# Side-chain replacements in a minibinder for a CoA-binding domain

The target is a bacterial CoA-binding domain-containing protein.

Target sequence: MPDNPSLDLLTVLDTADTIAVVGCSATPTRTSHKIARYLQDRGYRIVPVNPNYDEVLGEPCYPDLPSLPAAVNLDIVDIFRAPEHTADMVRSTIERVEQTDEHPVIWTQLGVSTTEAKAQAEEAGLPYVRNRCIKIEYDRLLA

Starting minibinder: QYLSEEELESFRARAEESVAYLKELLEGNEEESREVLVDHFSMNLPDFSEEEILEAFNEFFNQ

The two are predicted to dock like this:
């Protein structure tokens, strides 16, 4: 595995319950929506994060990661944003975990990762998945 | 909406990595690979149409 050889994606996906989908669109033809639905259909709790919507896929949608209720325990933060925003999303995750008992995996979709975002996640001790499609990995590892 | 040479090179590097990943995992299914790439990269390049993005990927699939 290119960026964290000790990180076992099968274990990450098999043990996760709650996935924040950052940049989750309400538009059914968008990749972030299709993948969020795919994960929901597989039994994950999806927490959509997008300032443009109040609800996605029947779930409350929050404008950013700090606004999520403290009772939500994130296992994966799945990022579908343009790469210039990825470091900000990692910083928001770090800010949240400083106030919670969460230890989420930062998951960057294809073309999303940046050197800055990866370095920040690693400095904070958060596991980091670089540029992988979570649906394809689920299909490969668990389907 | 026209990419600079530097932007094109950056896009190609990210696209090349993603194409290699998908070729391995989708067993060379080019149609599915193109769909996944266009879906993902259209979010990253809002100034470009899906057709323009697909054209940029053709180099990788024709090799």

All structures and binding effects described here are computed predictions, not laboratory measurements.

## 1. S18D and E35A

The first candidate combines S18D in the binder's first helix with E35A in its second. It ranks worse than the start, which remains the working design. Ser18 only brushes the target's Leu110 and Gly111, and Glu35 has no consistent partner. A charged aspartate may be unwelcome beside that nonpolar patch, but the candidate cannot be placed reliably on the target, and neither replacement is tested alone.

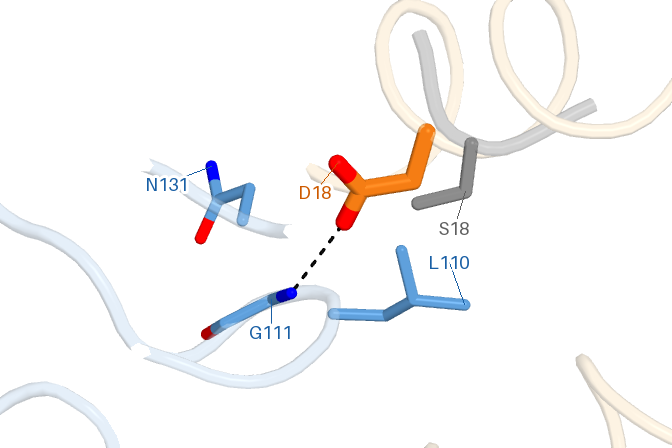
S18D near target Leu110, Gly111 and Asn131, with the old side chain in gray, the new one in orange and target residues in blue. These views use one predicted model apiece and draw its polar contacts as dashes; the text counts only contacts that most of the models share.

## 2. N44A

N44A, in helix 2, is predicted to be harmless but brings no gain, so it is not kept. Asn44 lightly touches the target around Arg81, Pro83 and Leu110, while alanine just grazes Ala82 and Pro83. The amide apparently contributes little in this setting.

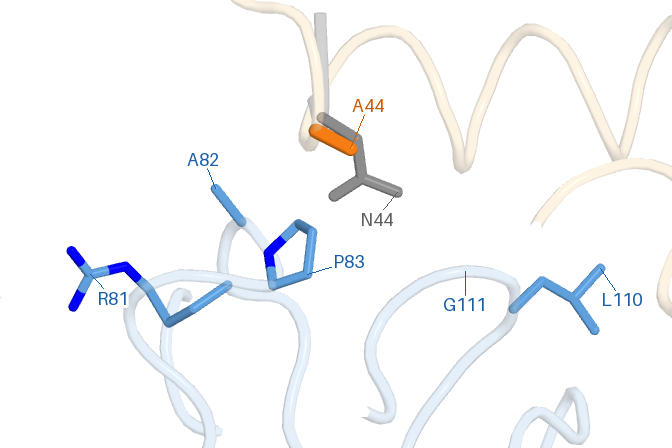
N44A with target Arg81, Ala82, Pro83, Leu110 and Gly111.

## 3. D39F

The helix 2 replacement D39F is expected to hurt and is dropped. Asp39 rests against the target's Thr31, hydrogen-bonds to it through its own backbone and forms a salt bridge with target Lys34. Phenylalanine yields no dependable bound structure, perhaps because it puts a bulky, uncharged ring on a polar patch.

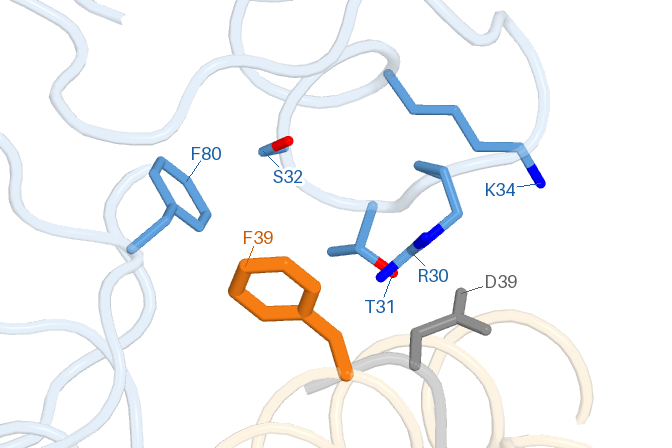
D39F beside target Arg30, Thr31, Ser32 and Lys34.

## 4. M43E

With M43E in helix 2, the candidate ranks better and becomes the working design. Met43 lies against the target's Phe80. Glutamate reaches target Arg30, Thr31 and Ser32, hydrogen-bonding to the backbone of the latter two and to the serine side chain. These residues lead from a loop into a helix, where exposed backbone NH groups likely suit a carboxylate.

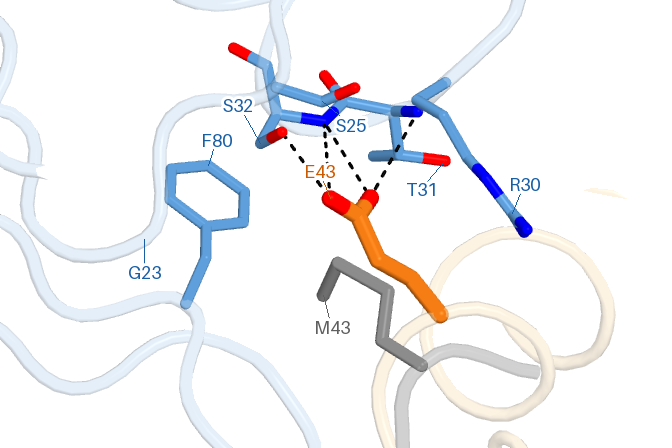
M43E with target Arg30, Thr31, Ser32 and Phe80.

## 5. R14K

R14K, in helix 1, is expected to help greatly and is carried forward. Both side chains sit against the target's Pro83 and Gly111, but lysine adds hydrogen bonds to the backbone of Gly111 and Ser113. Its compact ammonium group probably fits this loop's carbonyls better than arginine's broad tip. The binder's Asn44 and Leu45 also gain contact with target Val112 and Pro83, respectively.

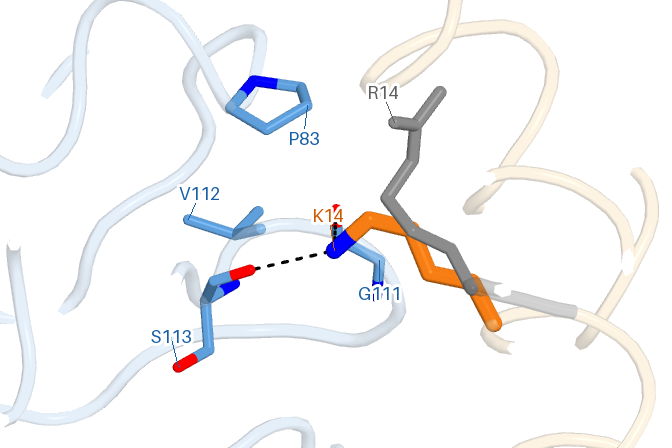
R14K next to target Pro83, Gly111, Val112 and Ser113.

## 6. E32R

Reversing a charge in helix 2 with E32R ranks far worse, so Glu32 stays. The glutamate has no lasting contact with the target and the candidate's placement is uncertain, so contacts do not explain the result. Repulsion from the nearby target Lys135 is one possibility.

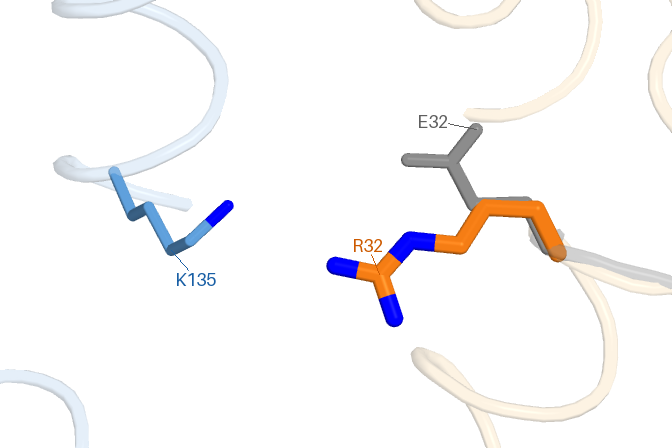
E32R near target Lys135, with the candidate overlaid on the earlier design's pose.

## 7. Y21K and V36A

Together, Y21K in helix 1 and V36A in helix 2 are predicted to be very harmful, and neither is kept. Tyr21 lies against the target's Leu110, Arg132 and Glu137, with hydrogen bonds to Glu137 and the Cys133 backbone. Binder Val36 meets target Ile136. No convincing complex emerges, plausibly because both replacements remove packing surface, though their shares cannot be separated.

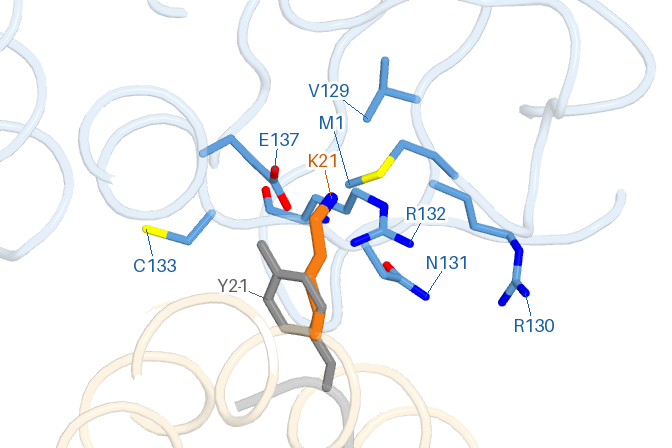
Y21K superimposed on the earlier pose, near target Arg132, Cys133 and Glu137.

## 8. N44V

The candidate carrying N44V in helix 2 ranks far worse and is set aside. In the working design, Asn44 hydrogen-bonds to the target's Leu110 backbone and touches Val112. Valine leans on target Phe80 and Arg81 instead. Despite some new contacts elsewhere, the binder's Lys14 and Tyr21 lose their bonds to the backbone of target Gly111 and Cys133, and binder Leu26 leaves target Ile136. This loosening along helix 1 may account for the cost.

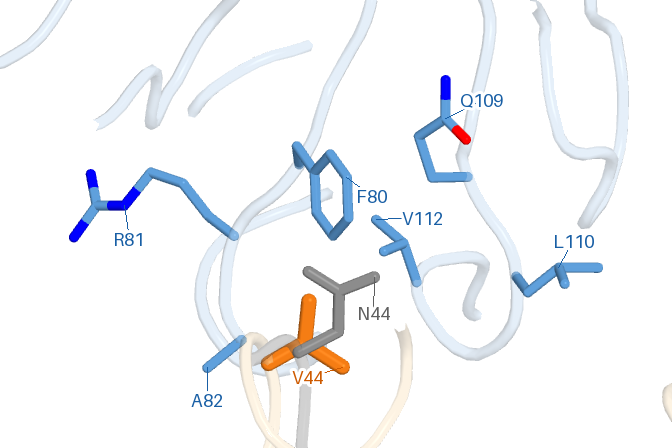
N44V among target Phe80, Arg81, Leu110 and Val112.

## 9. E17R

In helix 1, E17R is expected to hurt badly, leaving the working design unchanged. Glu17 forms a salt bridge with the target's Arg130. Arginine would bring like charges together, a likely reason why the candidate finds no well-defined position on the target.

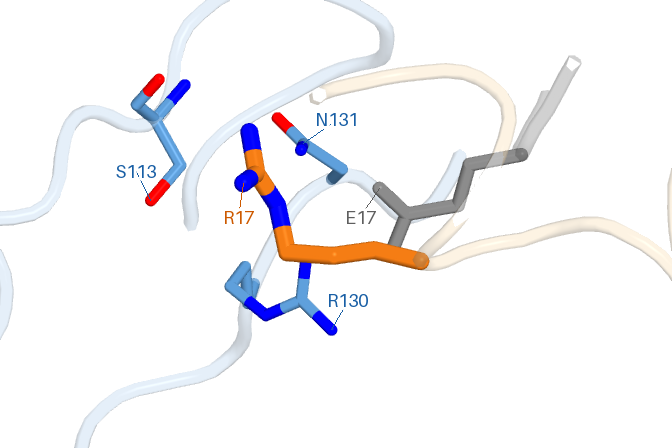
E17R laid onto the earlier pose, with target Ser113, Arg130 and Asn131.

## 10. L25A and N44V

Pairing L25A in helix 1 with N44V in helix 2 is predicted to be helpful, and both enter the working design. Leu25 touches the target's Ile136 and Arg140, whereas alanine reaches only Arg140. Val44 gives up asparagine's bond to the target's Leu110 backbone but nestles against Phe80, Arg81 and Val112.

The helix 1 contacts lost with N44V alone now survive. A smaller residue at position 25 may let the binder accommodate valine without straining that helix. L25A is never tested alone, so the gain belongs to the pair.

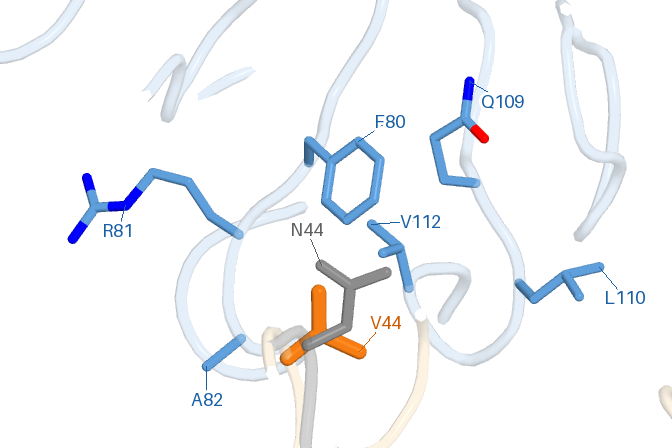
N44V, in the candidate that also carries L25A, with target Phe80, Arg81, Leu110 and Val112.

## 11. K14V

K14V in helix 1 ranks far worse, and lysine is retained. Valine still touches the target's Gly111 but loses Pro83 and the hydrogen bonds to the Gly111 and Ser113 backbone. Taken with the arginine comparison, this suggests that the site rewards both reach and a small charged tip.

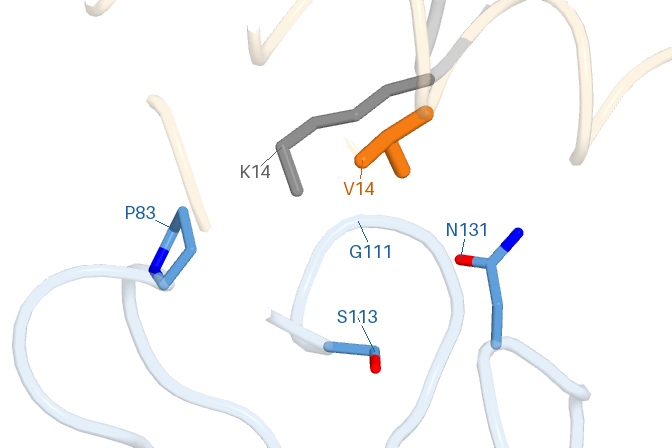
K14V beside target Pro83, Gly111, Ser113 and Asn131.

## 12. H40R

The replacement H40R, in helix 2, is predicted to be strongly harmful and is discarded. His40 fits among the target's Phe80, Leu110 and Cys133 while hydrogen-bonding to Gln109. The arginine candidate has no trustworthy bound arrangement. A long, charged side chain is probably a poor substitute for a compact ring in these largely nonpolar surroundings.

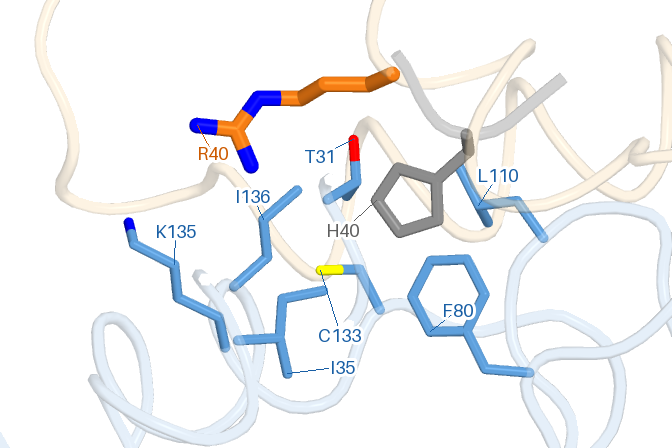
H40R overlaid on the earlier pose, among target Thr31, Phe80, Leu110 and Cys133.

## 13. L26R

With L26R in helix 1, the candidate ranks far worse, so Leu26 remains. Leucine and arginine both touch the target's Ile136, so the local contacts leave the drop unexplained. Charge may be costly beside isoleucine, and helix 2 also rearranges its contacts, with binder Asp39 and Val44 losing their packing against target Thr31 and Val112.

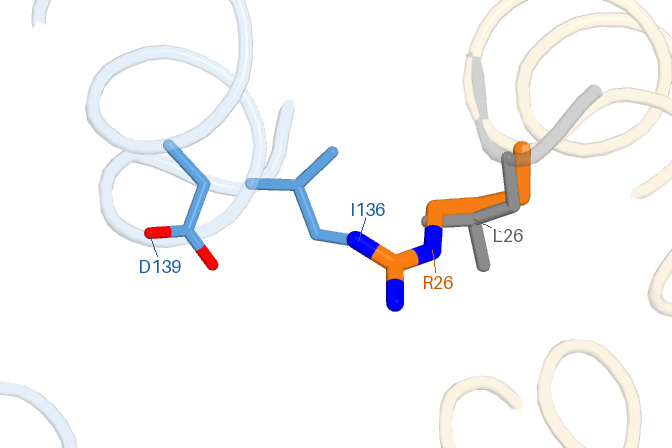
L26R with target Ile136 and Asp139.

## 14. L45Q

L45Q, in the loop after helix 2, ranks about the same and is not adopted. Leu45 rests on the target's Pro83, while glutamine only skims Pro83 and Gly111. The leucine contact may be dispensable, or new contacts from binder Phe41 and Val44 to target Gly111 may offset its loss.

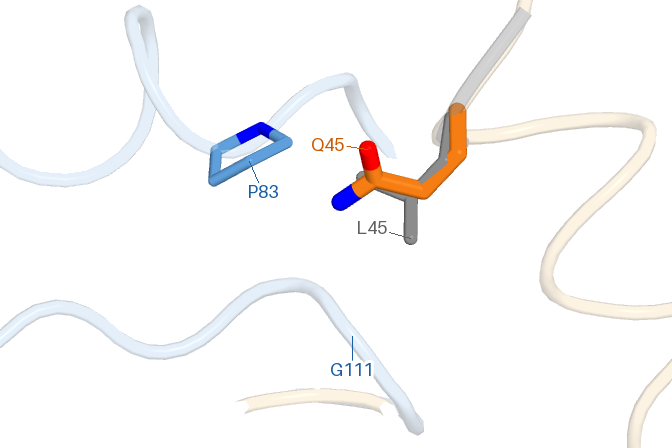
L45Q near target Pro83 and Gly111.

## 15. Y21A

Trimming a helix 1 side chain with Y21A is expected to hurt severely, and tyrosine stays. Alanine loses the ring's packing and its hydrogen bonds to the target's Cys133 backbone and Glu137, making only faint contact with Gly111 and Asn131. Binder Lys14 also loses its bonds to the target backbone, suggesting that Tyr21 helps position the whole helix.

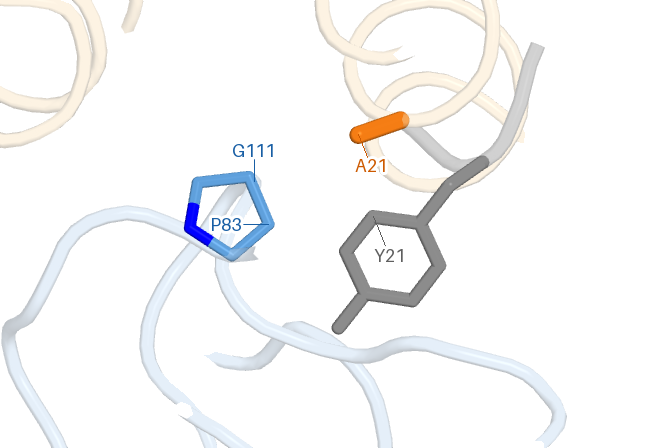
Y21A with target Pro83 and Gly111, the old binder laid onto the new pose.

## 16. E17K and Y21E

E17K and Y21E, both in helix 1, rank far worse together and are not carried forward. Glu17 pairs with the target's Arg130 and now also hydrogen-bonds to Asn131, while binder Tyr21 bonds to target Glu137. The candidate cannot be positioned with confidence. Each replacement could face a like charge, and other replacements at either position are predicted to be harmful alone, so both may contribute.

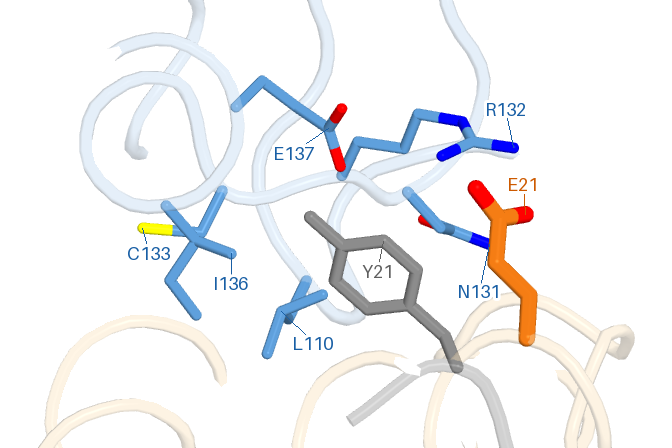
Y21E superimposed on the earlier pose, with target Leu110, Arg132, Cys133 and Glu137.

## The resulting design

The best design comes from candidate 10 and carries R14K, L25A, M43E and N44V. It ranks far better than the start, and its interface is predicted with confidence.

Final sequence: QYLSEEELESFRAKAEESVAYLKEALEGNEEESREVLVDHFSEVLPDFSEEEILEAFNEFFNQ

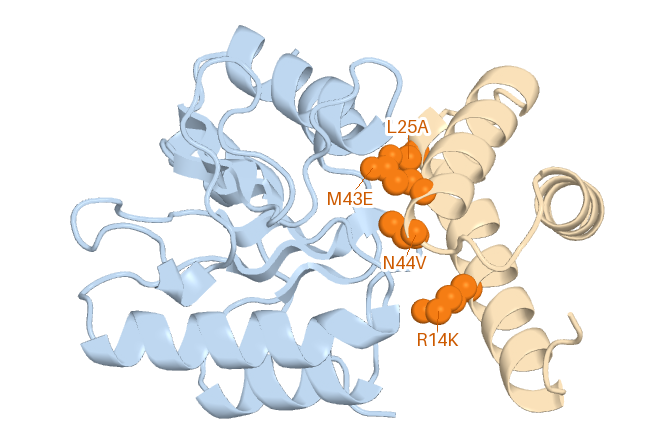
The whole final complex, with the target in pale blue, the binder in pale orange and side chains that differ from the start as orange spheres.

## What the target wants from a binder

On helix 1, the predictions favor lysine at position 14 to bond with the target's Gly111 and Ser113 backbone, and glutamate at 17 opposite target Arg130. Tyrosine at 21 supplies both aromatic packing and hydrogen bonds, while leucine at 26 covers target Ile136.

On helix 2, they favor aspartate at 39 beside the target's Thr31, histidine at 40 between target Phe80 and Leu110, and glutamate at 43 for target Arg30 through Ser32. Valine at 44 is favored with alanine at 25, but not with leucine there. Loop position 45 appears more tolerant.

The predictions argue against shortening the binder's Lys14 or Tyr21, putting phenylalanine at 39, or introducing arginine at 17, 26, 32 or 40. Position 32 shows that even a residue without a regular target contact may not be free to change.